# A nanobody against a Chloroflexota retroviral aspartyl protease

The surface this nanobody covers, on a retroviral aspartyl protease from Chloroflexota, joins β-strands to a neighboring helical stretch. Aromatic and aliphatic side chains lie there among charged ones.

Target sequence: MGTVYQTIEVGSLQGGAMIELETIVDTGAADSVMPSGVLAELGILPVEEISCTLADGSTVDWGYGSAMIRIDGRQWPCPVIFGPDDLESYLLGATTLEIFKLTVDPVNNQLRPVTTSRLGWGGSV

Starting nanobody sequence: QVQLQESGGGLVQAGGSLRLSCAASGSTDIFDGMGWYRQAPGKQREFVAISIAGKTFYAGSVKGRFTISRDNAKNTVYLQMNSLEPEDTAVYYCNVRQGDDDYWGQGTQVTVSA

Structure prediction before any mutation:
């Protein structure tokens, strides 16, 4: 399975301009991660801090807040972690996928609606 | 079709409390997300609180004072508003989501006097 990319739009829950970001879908991450500076330019500010466990097992406290995320013409408030400004990849996390009811299609390396992954076979089993 | 009925708004003095309710009818399914937005006169509608994907979160201006909860058996979402301030004065709108559908209530007025 290759890397799954998803272009999203991000903006303040209070309205205003949105920007496009290319994200990497990461179902192993609970929440989306975006650079603090990008979020601050949109007027998106943290409302609390959250403890994050890094790949090396260490923990850091990063900002946590909410953004309006738009995917394919639909938009929804979603949680976001305020990552460092030198973040190499912007992450689209599992909570946002659940809010939009999207899942990974590993054959086509893209997101698709969860309803196509429901078992559609009746109660005959 | 889904219909939303908000209630619980009114006039309250600063420091007081109100509990908003929003009952959804016209669907037998449990909604994916249920939340609250508000709009003060001359301002854009702003996010207040949401219950979605088994999680809750709040706007910074209300965190610690407001509590969202839901009763899935009644398809109802609640907003407990404590320690109310005059800047909380607004029309509060219920928002629910079912699949690709997004529904809004008509709003309930909350007025907090000094």
């Amino acid at each position: 399975m290759g890397t799954v990319y998803q272009t999203i739009e991000v903006g303040s829950l209070q309205g205003g301009a949105m920007i496009e970001l290319e994200t990497i879908v990461d179902t192993g991450a609970a929440d989306s991660v975006m650079p603090s500076g990008v979020l601050a330019e949109l007027g998106i500010l943290p409302v609390e801090e959250i403890s994050c466990t890094l790949a090396d097992g260490s923990t850091v406290d990063w900002g946590y807040g909410s953004a309006m995320i738009r995917i394919d013409g639909r938009q929804w408030p979603c949680p976001v972690i305020f990552g460092p400004d030198d973040l190499e990849s912007y992450l689209l996390g599992a909570t946002t996928l659940e809010i939009f009811k999207l899942t990974v299609d590993p054959v086509n390396n893209q997101l698709r609606p969860v309803t196509t992954s429901r078992l559609g076979w009746g109660g005959s089993v | 079709q889904v219909q939303l009925q908000e209630s619980g708004g009114g006039l309250v003095q600063a420091g007081g409390s109100l509990r908003l309710s929003c009952a959804a009818s016209g669907s037998t399914d449990i909604f994916d997300g249920m939340g609250w937005y508000r709009q003060a006169p001359g301002k854009q509608r702003e996010f207040v609180a949401i219950s979605i994907a088994g999680k809750t979160f709040y706007a910074g201006s209300v965190k610690g004072r407001f509590t969202i909860s839901r009763d899935n058996a009644k398809n109802t979402v609640y907003l407990q508003m404590n320690s109310l301030e005059p800047e909380d004065t607004a029309v509060y709108y219920c928002n629910v989501r079912q699949g690709d559908d997004d529904y809004w209530g008509q709003g309930t007025q909350v007025t907090v006097s000094a």

The target's strands present W76, P77 and P79, with R74 nearby. Its helical stretch supplies T95, E98, I99 and F100, followed by K101 in a loop. Numbering runs sequentially along each chain and follows no antibody scheme. All structures and binding outcomes here come from computation, and none has been measured.

Each variant is compared with the template, the best design so far. Substitutions are always in the nanobody, whose binding loops are CDR1, CDR2 and CDR3.

## F31I

F31, in CDR1, has no lasting contact with the target. Isoleucine leaves predicted binding essentially unchanged and makes no steady contact either. The template stays.

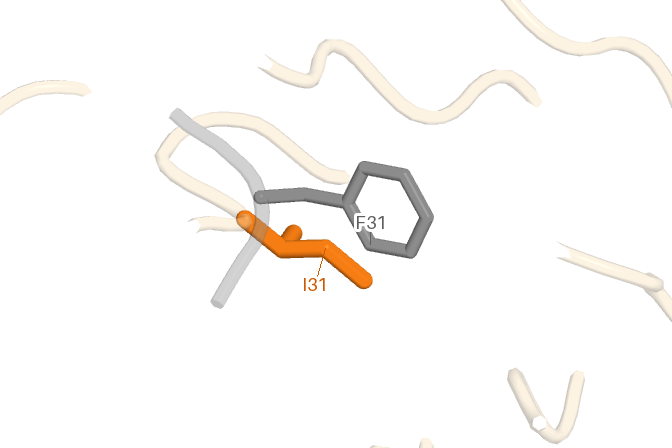
F31I, with no target residue near enough to draw; close-ups show old side chains in gray, new ones in orange and target residues in blue. In every panel, a dashed line is a polar contact in that particular model; only those that persist from model to model count as bonds in the text.

## I52L, K55N and F57Y

In CDR2, I52 rests against the target's W76 and I99, K55 against T95, and F57 against P79. The calculation strongly disfavors this variant and finds no reliable binding mode. Added polarity at 55 or 57 may suit these contacts poorly, but the effects cannot be separated.

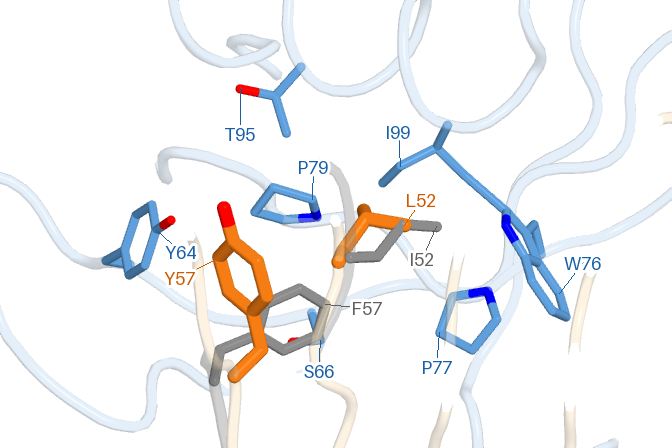
F57Y and I52L overlaid on the template's pose, near target W76, P77, P79 and I99.

## F57W, R97W and G99K

F57 meets the target's P79, and CDR3's G99 grazes R74 and K101. R97, also in CDR3, lies against W76 and F100 and hydrogen-bonds to the backbone of I99 and F100, despite the like charge of nearby R74. Together the substitutions are predicted to impair binding, and the pose becomes uncertain. Bulky tryptophans, or a lysine near positive target residues, could be responsible.

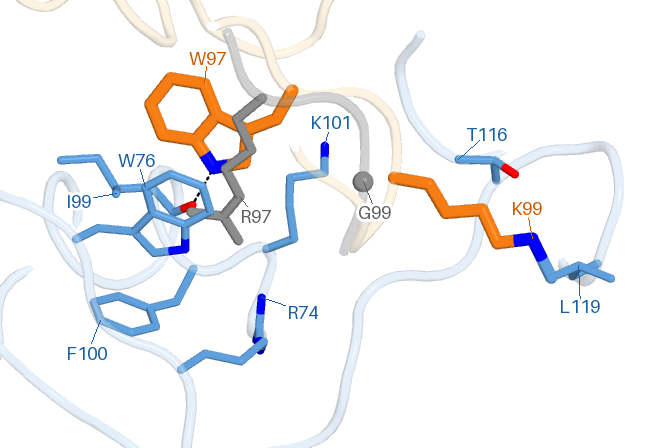
R97W and G99K beside target R74, W76, I99, F100 and K101.

## D100G

CDR3's D100 forms a salt bridge with the target's R74. Glycine is heavily disfavored by the calculation, with no dependable pose. It probably removes an interaction while offering nothing in return, and may loosen the loop.

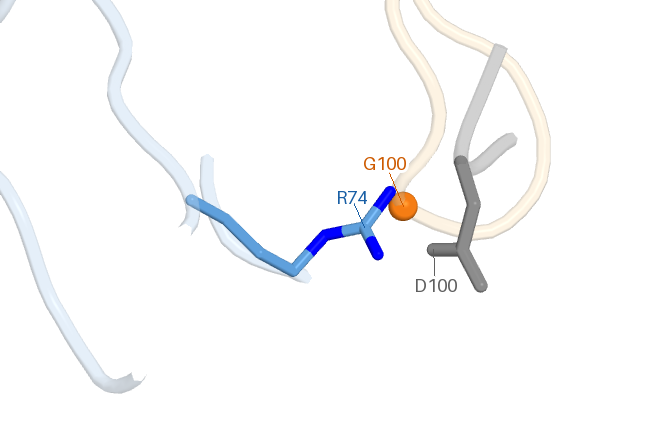
D100G beside target R74.

## I52Y, A53Y and F57M

These CDR2 residues touch the target's W76 and I99 (I52), E98 (A53) and P79 (F57). The combination is predicted to impair binding severely. No clear complex emerges, perhaps because adjacent tyrosines crowd the interface, though losing the ring at 57 could also matter.

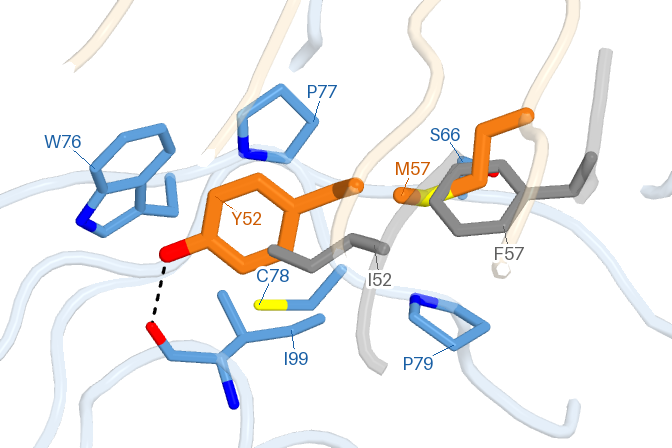
F57M and I52Y among target W76, P77, P79 and I99.

## I52L

This time I52, the contact with the target's W76 and I99, changes alone. The calculation has no real preference, and the template stays. Leucine keeps both partners, although the nanobody's D32 no longer nestles against K101. The earlier loss with I52L therefore probably involved K55N, F57Y or both.

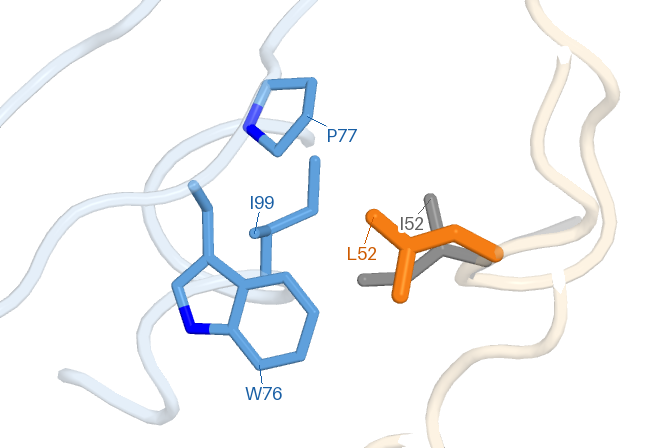
I52L with target W76, P77 and I99.

## I52L, A53G and F57Y

The same CDR2 contact with W76 and I99 changes, along with A53 at the target's E98 and F57 at P79. Predicted binding is greatly impaired, and the nanobody cannot be placed reliably. Since I52L alone is tolerated, suspicion falls on the lost methyl at 53 or the added hydroxyl at 57.

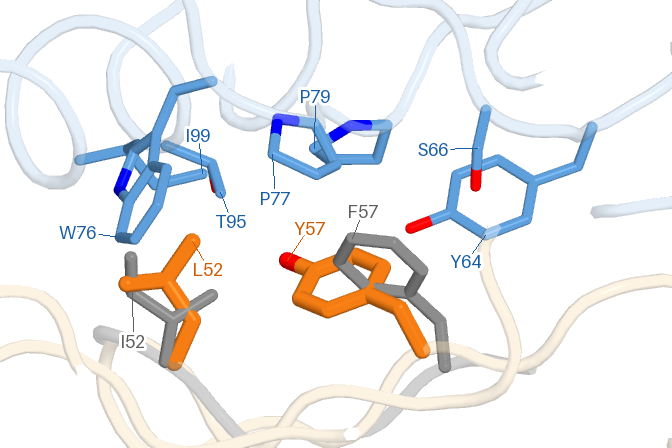
F57Y and I52L superimposed on the template's pose, near target W76, P77, P79 and I99.

## I52D, V96L and G99T

I52 sits against the target's W76 and I99. In CDR3, V96 makes no steady contact and G99 only brushes R74 and K101. This set is strongly disfavored by the calculation and yields no trustworthy pose. A carboxylate against hydrophobic side chains is a plausible cause, though it is not tested alone.

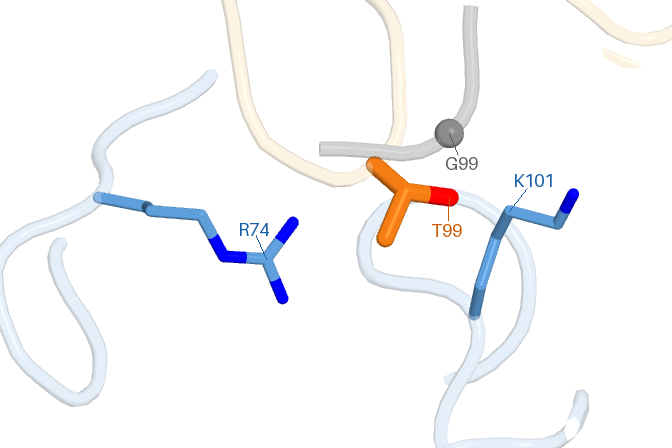
G99T overlaid on the template's pose, with target R74 and K101.

## R97I

R97 contacts the target's W76 and F100 and donates hydrogen bonds to its backbone. Isoleucine is predicted to impair binding, leaving the pose unresolved. It removes a positive charge near R74, but its branched side chain cannot hydrogen-bond, which may cost more.

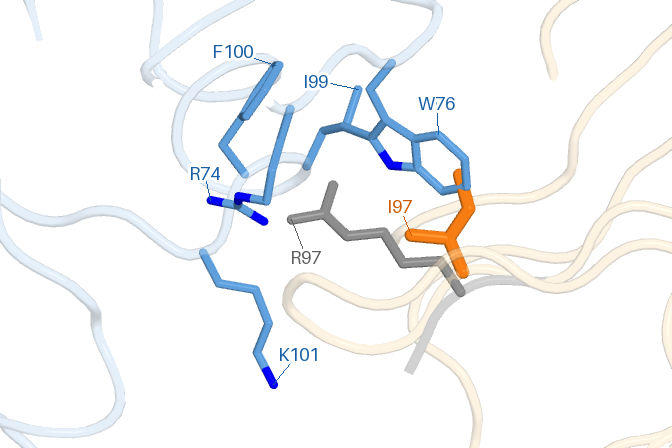
R97I superimposed on the template's pose, among target R74, W76, I99, F100 and K101.

## D100L

Leucine replaces D100, the salt-bridge partner of the target's R74. The substitution is predicted to improve binding greatly, and this variant becomes the template.

L100 lies against the target's K101 and P113. Elsewhere, the nanobody's F47 gains M68, and I50 and F57 gain P77. D32 keeps its salt bridge to K101 but loses close packing, I52 leaves I99, and the nanobody's K63 loses its salt bridge to E48. The bridge to R74 is evidently dispensable when something useful replaces it. Unlike glycine, leucine can cover a proline ring and a lysine's hydrocarbon stem, which likely explains their opposite outcomes.

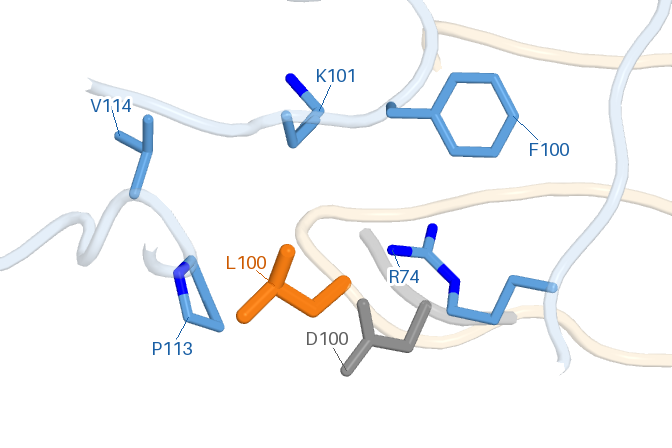
D100L with target R74, F100, K101, P113 and V114.

## D32G

CDR1's D32 pairs with the target's K101. The calculation disfavors glycine by a wide margin and gives no credible pose. This salt bridge appears important, although added loop flexibility may contribute.

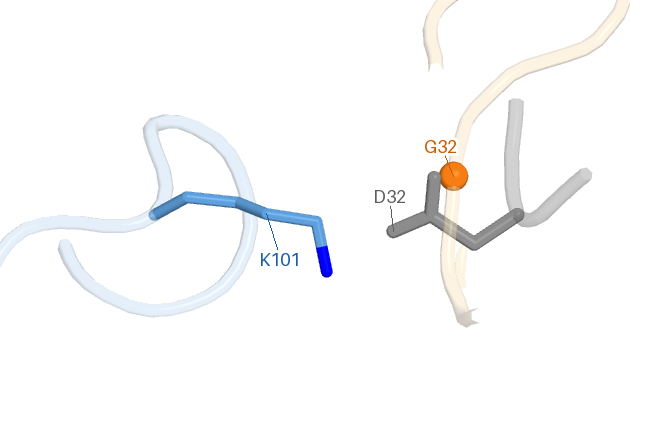
D32G overlaid on the template's pose, beside target K101.

## R97Q

In this template, R97 touches the target's W76 and K101, hydrogen-bonds to the I99 backbone, and sits near the positive charges of R74 and K101. Glutamine is predicted to impair binding sharply. Q97 retains only W76, and the nanobody also loses contacts with M68, S66 and E98 while regaining I99 and E48. The lost hydrogen bond and packing may outweigh the relief from repulsion.

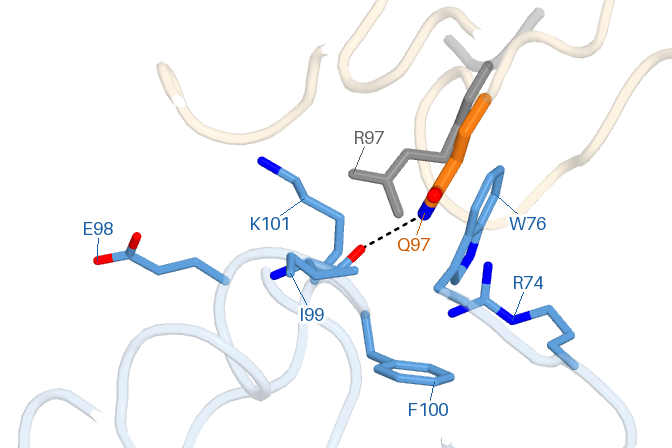
R97Q among target R74, W76, I99 and K101.

## T28S, R97Q and D101E

T28 in CDR1 and D101 in CDR3 lack steady contacts, whereas R97 meets the target's W76, K101 and I99 backbone. The variant is strongly disfavored by the calculation. S28 and E101 remain unengaged, and Q97 touches and hydrogen-bonds to W76, without the bond to I99. The pose shifts, and the nanobody's F47 and F57 lose strand contacts, which may contribute.

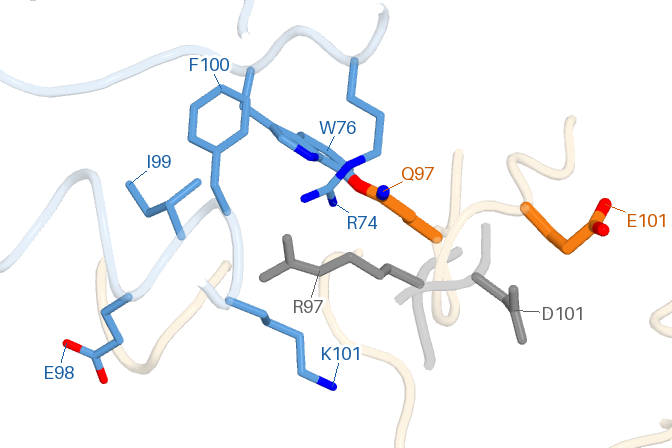
R97Q and D101E, with target R74, W76, I99 and K101.

## F31I in the L100 template

F31 still has no steady target partner. Here isoleucine is predicted to impair binding. I31 makes no contact, and D32 regains packing with the target's K101, but R97 moves off that lysine and framework G60 loses a backbone hydrogen bond to Q14. Any effect seems indirect, and a substitution that is neutral in one template need not be so in another.

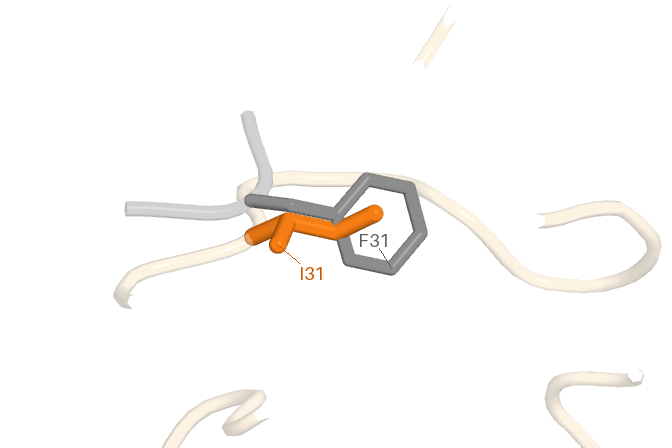
F31I, with no target residue within drawing range.

## A53R

A53 in CDR2 fits against the target's E98 and I99. Arginine is heavily disfavored by the calculation, and no settled pose results. Pairing with E98 looks attractive on paper, but there is probably too little room.

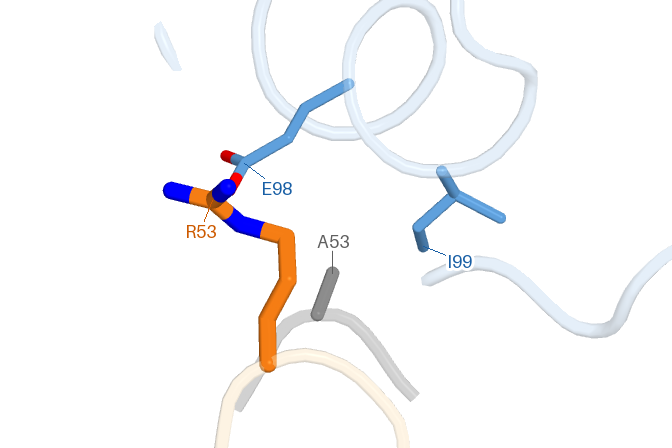
A53R superimposed on the template's pose, beside target E98 and I99.

## R97Q, D101E and D102E

Within CDR3, R97 engages the target's W76, K101 and I99 backbone, D101 has no steady partner, and D102 skims W76. These substitutions are predicted to impair binding greatly. Q97 and E102 both touch W76, but the pose shifts and the nanobody's I50 and I52 lose it. The bond to I99 is again missing, and CDR3's gain may come at CDR2's expense.

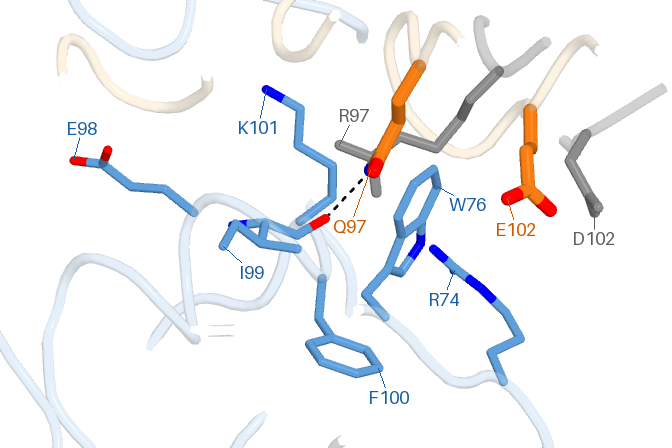
R97Q and D102E near target R74, W76, I99 and K101.

## T28S, K55L and R97Q

T28 makes no steady contact, CDR2's K55 leans on the target's T95, and R97 meets W76, K101 and the I99 backbone. The calculation favors this variant, which becomes the template with all three substitutions.

S28 stays unengaged, while L55 settles against the target's P79, a natural hydrophobic partner. Q97 touches W76 and this time keeps the hydrogen bond to I99. The nanobody's D32, I52 and D102 also gain packing against K101, I99 and W76, respectively. K55L distinguishes this from the earlier Q97 variants and may support a pose in which glutamine works, but it is never tested alone.

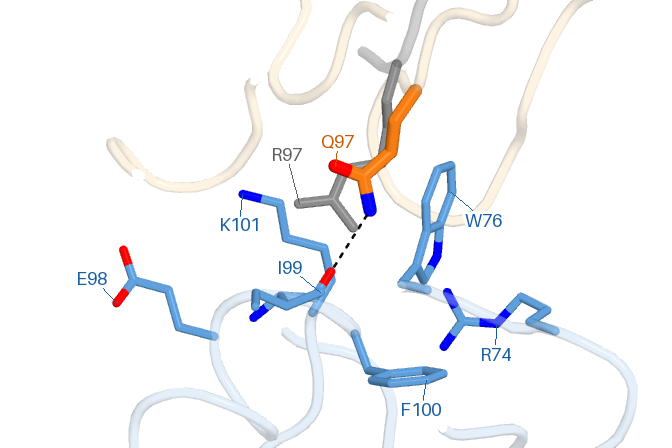
R97Q with target R74, W76, E98, I99, F100 and K101.

## D29N, D32Q and L100P

CDR1's D29 has no steady partner, D32 touches and salt-bridges the target's K101, and L100 covers K101 and P113. Predicted binding is severely impaired. Q32 moves to W76, while N29 and P100 have no lasting contacts. Abandoning K101 from both sides is a likely cause, though no single substitution can be blamed.

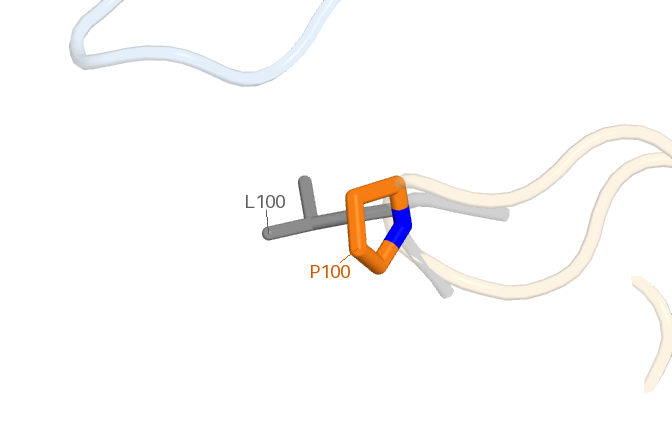
L100P with the template laid onto the variant's pose and no target residue close enough to draw.

## I50V, Y58F and L100I

In CDR2, I50 contacts the target's W76 and P77, and Y58 grazes L13. L100 rests on K101 and P113. These conservative substitutions are disfavored by the calculation. Every one of those contacts survives, and I100 adds R74, so the contacts do not explain the loss.

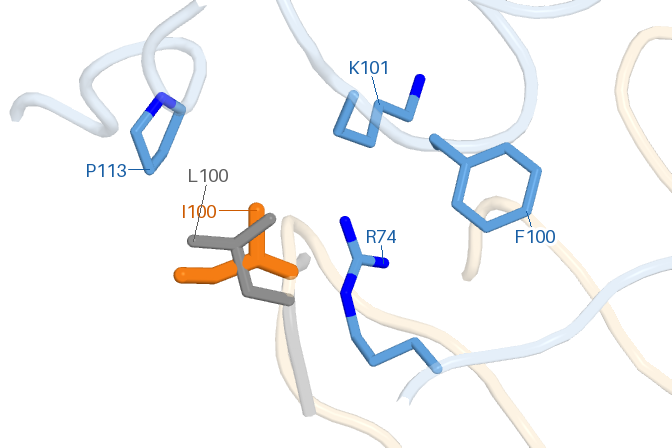
L100I with target R74, F100, K101 and P113.

## The final design

The best design carries T28S, K55L, R97Q and D100L. It has a confidently modelled interface and is predicted to bind far better than the starting nanobody.

Final sequence: QVQLQESGGGLVQAGGSLRLSCAASGSSDIFDGMGWYRQAPGKQREFVAISIAGLTFYAGSVKGRFTISRDNAKNTVYLQMNSLEPEDTAVYYCNVQQGLDDYWGQGTQVTVSA

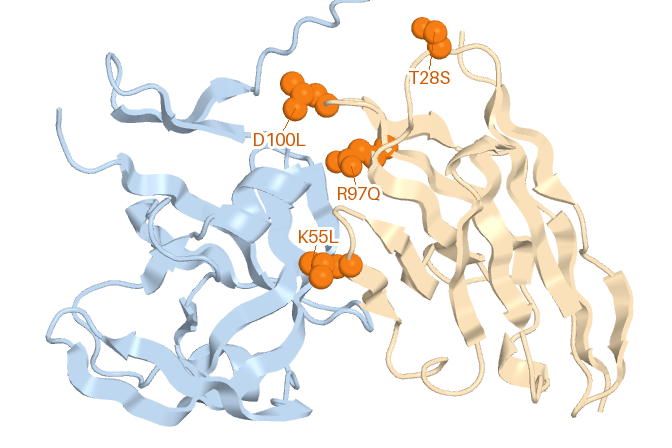
The final complex, with the target pale blue, the nanobody pale orange and side chains that differ from the start as orange spheres.

## What this target wants from a binder

The predictions favor hydrophobic coverage of the target's strands. The nanobody's I50 and I52 cover W76, F57 spans S66, P77 to P79 and I99, L55 meets P79, and framework F47 reaches L13, M68 and P77. Leucine also serves at 52, and alanine suits position 53 beside E98.

Around the target's K101, they favor aspartate at nanobody position 32 for the salt bridge and leucine at 100, reaching P113. Position 97 appears to need a side chain that lies against W76 while hydrogen-bonding to the I99 backbone. Arginine does this, whereas glutamine is favored only together with S28 and L55.

The predictions argue against glycine at 32 or 100, arginine at 53 and isoleucine at 97. Replacing F57, or putting charge or bulk at 52, also looks risky, although that evidence comes only from combined substitutions.